# Mutations in a nanobody designed against tetratricopeptide repeat domain 5

The starting design is a nanobody that lies against helices and loops of its target, tetratricopeptide repeat domain 5, using all three CDRs and part of its framework. All structures and outcomes here are computed predictions, untested by experiment.

Target: MADEEEEGKQILQKLQELVDQLYSFRDCYFDTHSVEDAGRKQQDVREEMEKTLQQMKEVMGSVQGKAQVLMLTGKALNVTPDYSPKAEELLSKAVKLEPELVEAWNQLVQEQSLPSEPVDGASPAADRLWR

Starting design: EVQLVESGGGLVQPGGSLTLSCAASGFIGSINLMAWYRQAPGKKRELVAGIEMGDLINYMDSVKGRFTISRDNAKNSVYLQMNSLRAEDTAVYYCAARIHDLNYGGRRLRYWGQGTLVTVSS

Co-folded model of the target and the binder:
Amino acid sequence: MADEEEEGKQILQKLQELVDQLYSFRDCYFDTHSVEDAGRKQQDVREEMEKTLQQMKEVMGSVQGKAQVLMLTGKALNVTPDYSPKAEELLSKAVKLEPELVEAWNQLVQEQSLPSEPVDGASPAADRLWR
Amino acid sequence: EVQLVESGGGLVQPGGSLTLSCAASGFIGSINLMAWYRQAPGKKRELVAGIEMGDLINYMDSVKGRFTISRDNAKNSVYLQMNSLRAEDTAVYYCAARIHDLNYGGRRLRYWGQGTLVTVSS
């Protein structure tokens, strides 16, 4: 029983590290890429996101369904400006399960699709694709 | 087009009070979540208070007991009553919302206001 609780904490820490590494890949992209690669950044980040999500799935185990796991998964899906209905679902559930989880609130209102600071939300960017 | 318009900022003495308002317009649908963020000079933007449509509320620790978030669904508005203001509360306050807008296929999109300045004299 104590071993299972400690294993769960280690899994949560690993999931957090994976998401932090994903965001570091995005934010520090030009540390390992030239400015001429700028046109590929969004696709490279999307590919790194998919790899990260697969790695997270492989280690989730018994902590699947916890609010922090839902939040971390939604945060990973939010690394690009693309609209993600799955991220919205996971983050909304995370807030309902644990309202004091501040980062879930941040992820639900964080702007991702605008090219600059908030102005209006009517942009046809990927985050606002409508079907 | 969706707009969030903040108002109610200003200059106030320590210990004073202000009420911030944020009105959302330009959509047909509902607001799923509204929140107040603030950004002081040289600091990151941070969550101050949030309210979810299921009446879930969160406050940052430093404002608990001093600030109250509330909403008026008929006016698509959210309010932040700020009491016992301190110099550290000086910041630009931003309203943020996640809105279920039927004009965009019912997607819940994120919107930010332009900000309103609150200055608490030290």
């Amino acid at each position: 029983m104590a071993d299972e609780e400690e294993e769960g904490k280690q899994i949560l820490q690993k999931l957090q590290e994976l998401v932090d590494q994903l965001y570091s890949f995005r934010d520090c992209y030009f540390d390992t890429h030239s400015v001429e690669d700028a046109g590929r950044k969004q696709q490279d980040v999307r590919e790194e996101m998919e790899k990260t999500l697969q790695q997270m799935k492989e280690v989730m185990g018994s902590v699947q369904g916890k609010a922090q796991v839902l939040m971390l998964t939604g945060k990973a899906l939010n690394v690009t400006p693309d609209y993600s209905p799955k991220a919205e679902e996971l983050l909304s559930k995370a807030v309902k399960l644990e309202p004091e989880l501040v980062e879930a609130w941040n992820q639900l209102v964080q702007e991702q699709s605008l090219p600059s600071e908030p102005v209006d939300g009517a942009s046809p960017a990927a985050d606002r694709l409508w079907r | 087009e969706v707009q969030l318009v903040e108002s109610g900022g200003g200059l106030v003495q320590p210990g004073g009070s202000l009420t911030l308002s944020c009105a959302a317009s330009g959509f047909i649908g509902s607001i799923n979540l509204m929140a107040w963020y603030r950004q002081a000079p040289g600091k990151k933007r941070e969550l101050v208070a949030g309210i979810e449509m299921g009446d879930l509320i969160n406050y940052m620790d430093s404002v608990k007991g001093r600030f109250t978030i509330s909403r008026d669904n008929a006016k698509n508005s959210v309010y932040l009553q700020m009491n016992s203001l301190r110099a550290e509360d000086t910041a630009v306050y931003y309203c943020a919302a996640r809105i279920h807008d039927l004009n965009y296929g019912g997607r819940r999109l994120r919107y930010w206001g332009q900000g309103t300045l609150v200055t608490v004299s030290s």

Numbering is sequential along each chain and follows no antibody scheme. Binder Leu33, Leu47, Glu52 and Asn58 gather around target Trp105, while binder Tyr37, Ala96, Arg110 and Trp112 meet target Val109. Binder Arg98 and Arg108 both form salt bridges with target Glu88. Each variant is made from, and compared with, the best design so far, called the parent.

## Gly50Val + Arg98Met

With Gly50Val + Arg98Met, the nanobody is predicted to bind far worse. In the parent, Gly50 in CDR2 grazes target Trp105, and Arg98 in CDR3 pairs with target Glu88 and hydrogen-bonds to the backbone of target Leu108. The variant cannot be placed reliably. Methionine cannot replace those polar bonds, and valine may crowd the tryptophan, but the two effects cannot be separated.

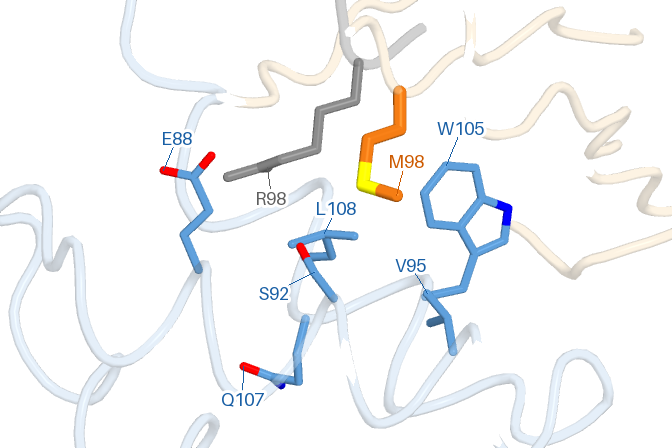
Arg98Met near target Glu88 and Leu108, with the old side chain gray, the new one orange and target residues blue. The close-ups each come from a single predicted structure, whose polar contacts are dashed; the discussion ignores those that don't recur across predictions.

## Glu52Phe

In the Glu52Phe variant, predicted recognition of the target is greatly improved, and this becomes the parent. Glutamate at this CDR2 position touches only target Trp105. Phenylalanine, in a shifted pose, also reaches target Ser92, Val95 and Lys96. This largely nonpolar patch probably prefers an uncharged partner, since burying a carboxylate strips away its water.

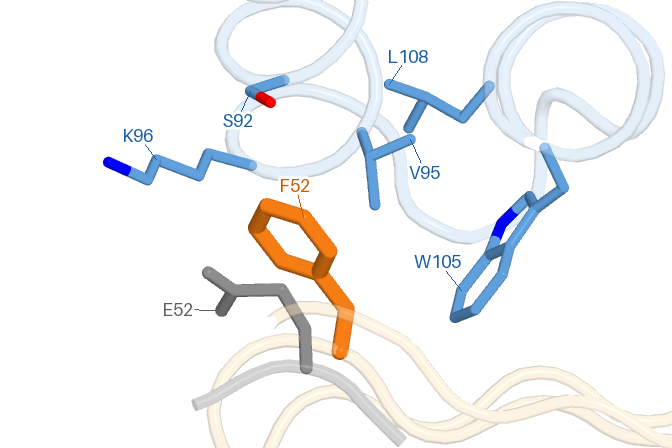
Glu52Phe among target Ser92, Val95, Lys96 and Trp105.

## Arg110Ser

The Arg110Ser variant is expected to associate about as readily as the parent, which is kept. In CDR3, arginine lies along target Val109, Gln110 and Glu111. The pose shifts, and serine still touches Val109 while hydrogen-bonding to the target backbone at Leu108 and Gln110, perhaps offsetting the lost packing.

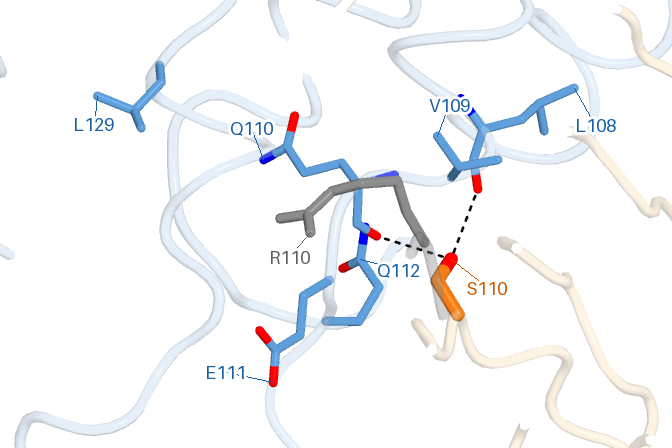
Arg110Ser beside target Leu108, Val109, Gln110 and Glu111.

## Asn103Asp

As for Asn103Asp, modelled binding ends up about where it was, and the parent stays. Asn103 in CDR3 shares a backbone-to-backbone hydrogen bond with target Val119, whereas aspartate makes no lasting contact. That bond to a target loop appears to contribute little.

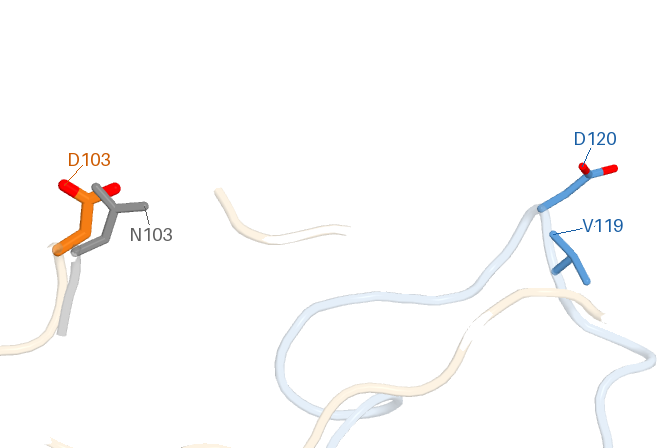
Asn103Asp with target Val119 and Asp120.

## Phe52Arg

In the Phe52Arg variant, computed recognition is far poorer than in the parent. The phenylalanine that covers target Ser92, Val95, Lys96 and Trp105 is gone, and no dependable pose emerges. Arginine would bring a positive charge to a nonpolar patch beside a lysine. Taken with the glutamate result, this suggests that neither charge suits the position.

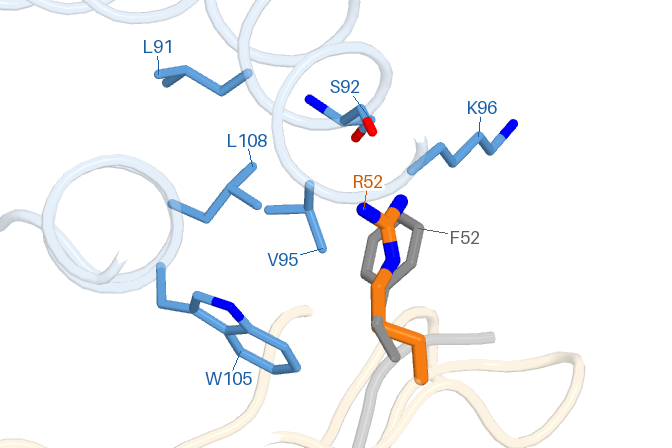
Phe52Arg laid onto the parent's pose, near target Val95, Lys96 and Trp105.

## Met53Asp + Leu56Thr

The Met53Asp + Leu56Thr variant is predicted to associate more readily than the parent, and both CDR2 mutations are carried forward. Met53 has no stable partner, but aspartate forms a salt bridge with target Lys96. Binder position 56 trades its contact with that lysine for target Val95 and Pro99. Farther off, binder Leu109 and Arg110 gain contact with target Gln112. The charge pair is a plausible contributor, though neither mutation is tested alone.

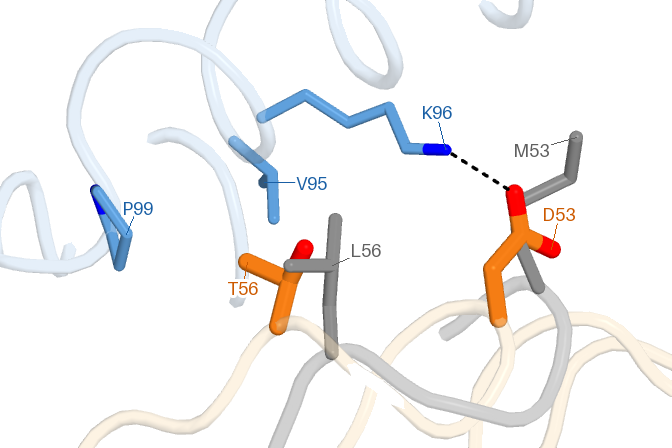
Met53Asp + Leu56Thr with target Val95, Lys96 and Pro99.

## Arg98Trp + Arg107Met

With Arg98Trp + Arg107Met, both in CDR3, predicted binding ends up far worse. Tryptophan still rests against target Glu88 and Leu108, but without arginine's salt bridge or backbone hydrogen bond. Methionine keeps target Tyr83, exchanges target Pro118 for Pro115, and loses a hydrogen bond to the backbone of target Glu117. Packing alone seems a poor substitute for these polar bonds.

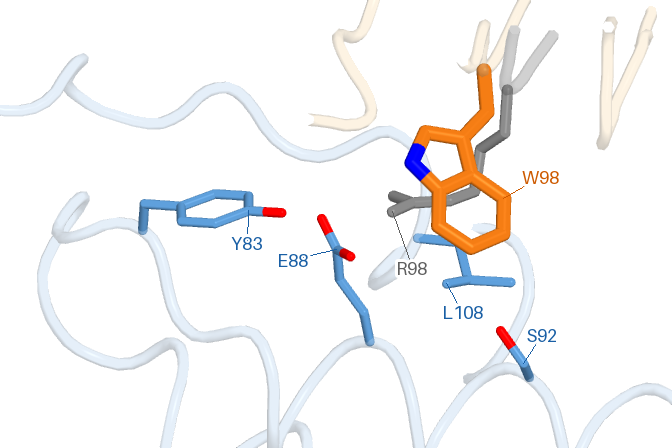
Arg98Trp near target Tyr83, Glu88 and Leu108.

## Arg98Phe

In the Arg98Phe variant, modelled recognition is poorer than in the parent. The ring touches target Glu88 and Leu108 but makes neither polar bond, and binder Leu109 leaves target Gln112 and Pro115. This single mutation shows that Arg98 matters in itself, probably because its charged, hydrogen-donating tip suits a site with a carboxylate and a backbone carbonyl.

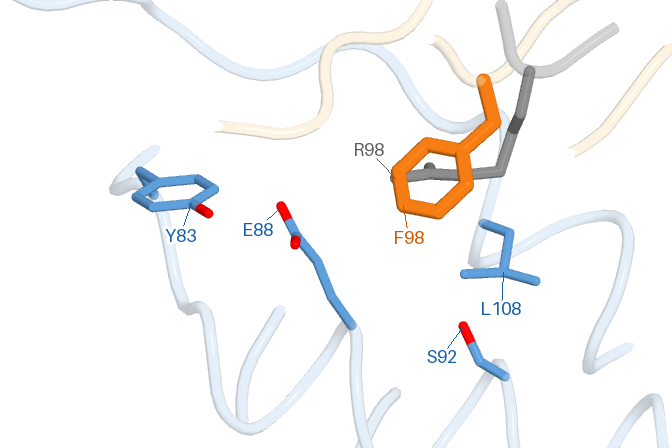
Arg98Phe near target Glu88, Ser92 and Leu108.

## Arg98Trp + Arg107Val

The Arg98Trp + Arg107Val variant is expected to associate far less readily than the parent. Tryptophan again lacks the polar bonds, and valine finds no steady partner. As the pose shifts, binder Tyr37 loses its hydrogen bond to target Asn106, and binder Phe52 leaves target Ser92 and Trp105. New hydrogen bonds elsewhere, including one from binder Asn32 to target Ser92, apparently fail to compensate.

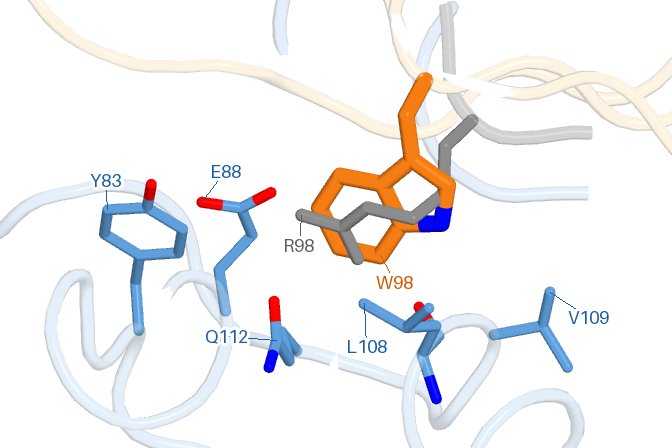
Arg98Trp with target Tyr83, Glu88, Leu108 and Val109.

## Ala96Gly + Arg110Gly

With Ala96Gly + Arg110Gly, the nanobody is predicted to bind about as well as before, so the parent stands. In CDR3, Ala96 presses on target Val109, which glycine only brushes. Gly110 gives up arginine's packing on target Leu108, Val109, Gln110 and Gln112, but its backbone hydrogen-bonds to Gln112. New backbone bonds, including one from binder Tyr37 to target Asn106, may balance the losses.

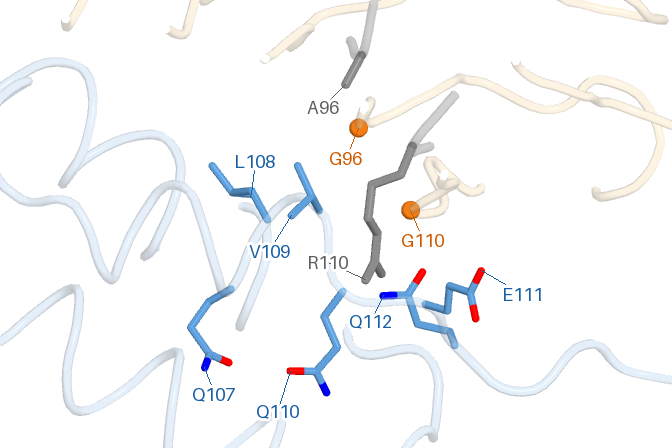
Ala96Gly + Arg110Gly beside target Leu108, Val109 and Gln112.

## Arg110Glu

In the Arg110Glu variant, computed recognition roughly equals that of the parent, which is retained. Glutamate keeps contact with target Val109 and Gln110. In the shifted pose, target Glu88 loses its salt bridge with binder Arg108 and gains a hydrogen bond with binder His100. Position 110 thus appears to tolerate even charge reversal.

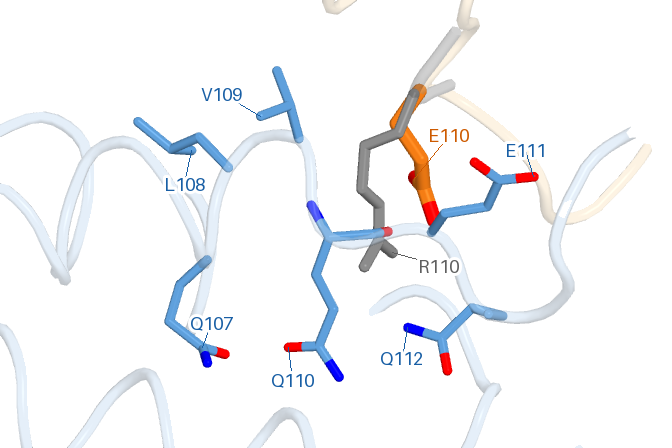
Arg110Glu beside target Val109, Gln110 and Gln112.

## Phe52Thr + Asp53Glu

The Phe52Thr + Asp53Glu variant is modelled to associate about as readily as the parent and is not carried forward. Threonine touches only target Trp105, and glutamate does not keep aspartate's salt bridge with target Lys96. Binder Arg98 also loses its salt bridge with target Glu88. The contacts do not explain why these losses cost so little, which cautions against calling the ring or either bridge essential.

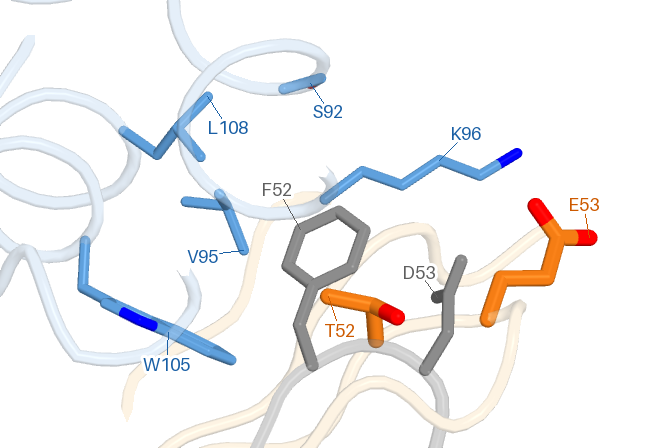
Phe52Thr + Asp53Glu with target Val95, Lys96 and Trp105.

## Ala96Tyr

As for Ala96Tyr, the nanobody is predicted to bind far worse. Both side chains contact target Val109, but with tyrosine the pose shifts. Binder Leu109 loses target Gln112 and Pro115, and binder Arg110 loses target Leu108. Similar losses are harmless in other variants, so they are an incomplete explanation. Since alanine and glycine both fit, the likely problem is bulk.

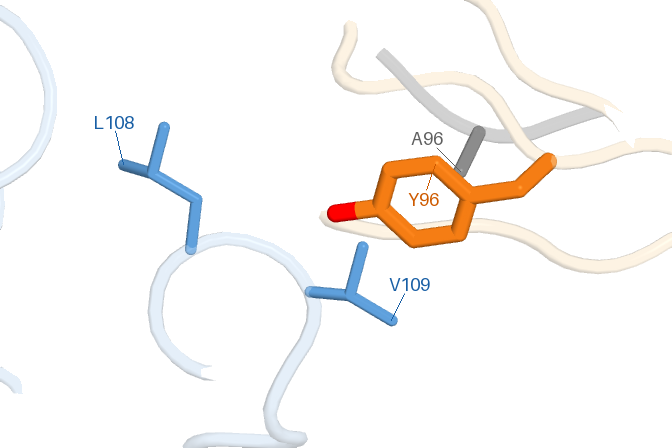
Ala96Tyr next to target Leu108 and Val109.

## Phe52Leu

In the Phe52Leu variant, expected recognition is about level with the parent, and phenylalanine stays. Leucine reaches the same target residues, Ser92, Val95, Lys96 and Trp105. An aliphatic side chain therefore seems to serve this patch as well as an aromatic one.

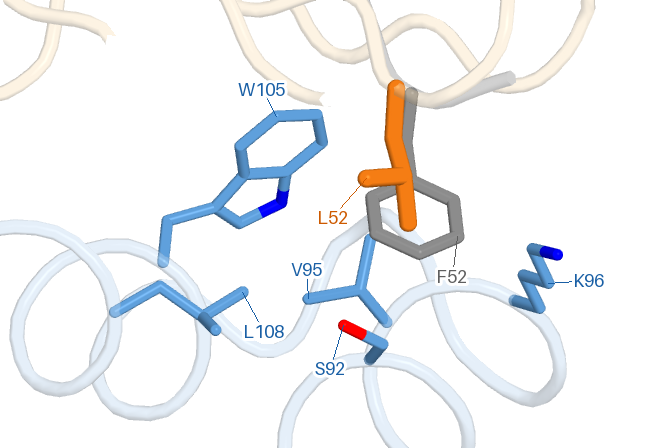
Phe52Leu among target Ser92, Val95, Lys96 and Trp105.

## Asn58Met + Arg108Lys

The Asn58Met + Arg108Lys variant is predicted to associate about as readily as the parent, and neither mutation is kept. In CDR2, methionine preserves packing on target Pro99 and Trp105 but loses the hydrogen bond to the proline's backbone. In CDR3, lysine preserves the salt bridge with target Glu88. The pose shifts and brings binder Asp61 near the like charge of target Glu100, with no evident net cost.

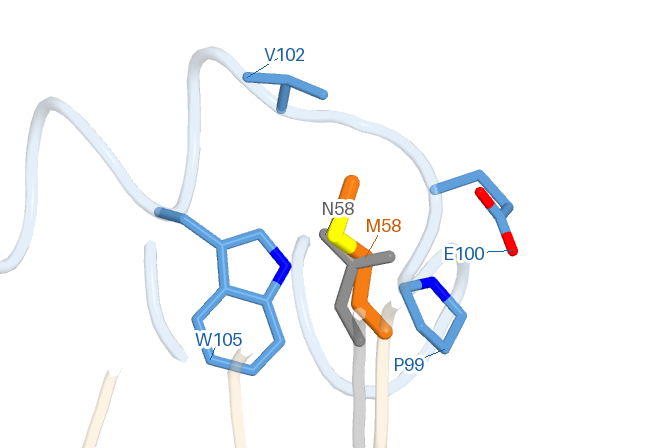
Asn58Met near target Pro99, Glu100 and Trp105.

## Asp55Gln

With Asp55Gln, computed binding ends up much as before, leaving the parent in place. Asp55 in CDR2 only skims target Lys96, and glutamine has no consistent contact. A charge so loosely engaged probably adds little.

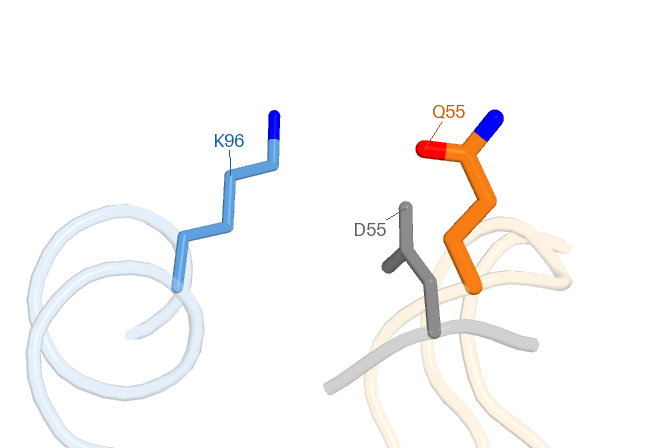
Asp55Gln with target Lys96.

## Asn32His + Phe52Leu

In the Asn32His + Phe52Leu variant, predicted recognition about matches that of the parent, which remains. Asn32 in CDR1 hardly reaches target Glu88 and Ser92, whereas histidine hydrogen-bonds to both. Leucine again keeps phenylalanine's contacts. Binder Arg98 loses its salt bridge with target Glu88, so one polar partner may simply be replacing another.

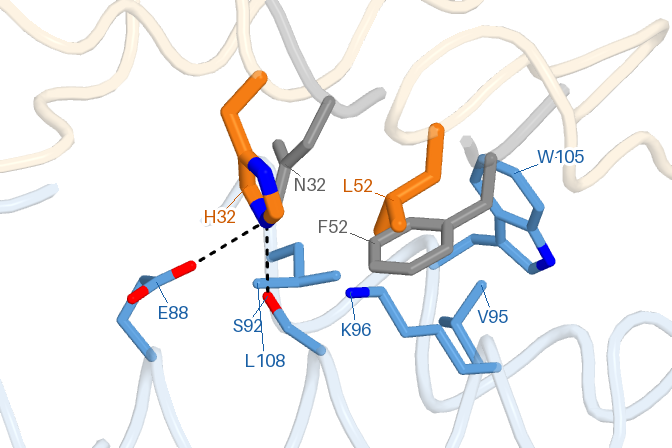
Asn32His + Phe52Leu with target Glu88, Ser92, Val95 and Trp105.

## The final design and what the target wants

The best design carries Glu52Phe + Met53Asp + Leu56Thr. It is predicted to bind far better than the start, and its interface is modelled with confidence.

Final design: EVQLVESGGGLVQPGGSLTLSCAASGFIGSINLMAWYRQAPGKKRELVAGIFDGDTINYMDSVKGRFTISRDNAKNSVYLQMNSLRAEDTAVYYCAARIHDLNYGGRRLRYWGQGTLVTVSS

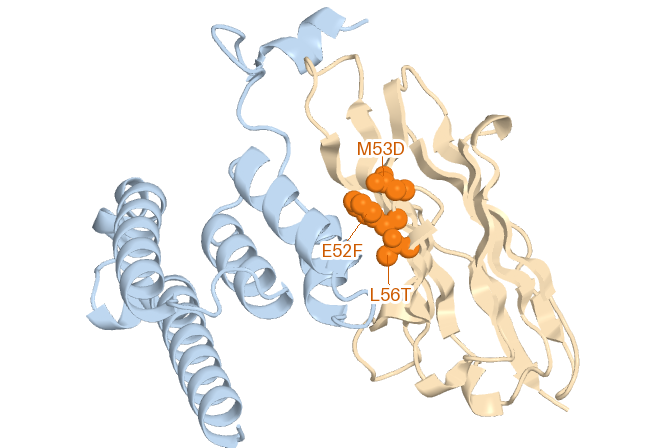
The whole final complex, with the target pale blue, the binder pale orange and the side chains of Glu52Phe + Met53Asp + Leu56Thr as orange spheres.

The predictions favor an uncharged side chain at binder position 52, facing target Val95, Lys96 and Trp105. Phenylalanine and leucine both serve, as does threonine alongside Asp53Glu, while glutamate and arginine are best avoided. Nearby, binder Asp53 and Thr56 are favored as a pair.

In CDR3, the predictions favor arginine at binder position 98, where it reaches target Glu88 and the backbone of target Leu108. Every variant with a nonpolar replacement there fares worse. Binder Arg107 is prudent to keep, although it is only ever changed together with Arg98. Binder position 96 should stay small against target Val109, which also meets the untested framework residues Tyr37 and Trp112.

Binder positions 32, 55, 58, 103, 108 and 110 accept the substitutions tried without clear gain or loss. Predicted binding depends most clearly on keeping charge out of position 52, arginine at position 98 and bulk away from position 96.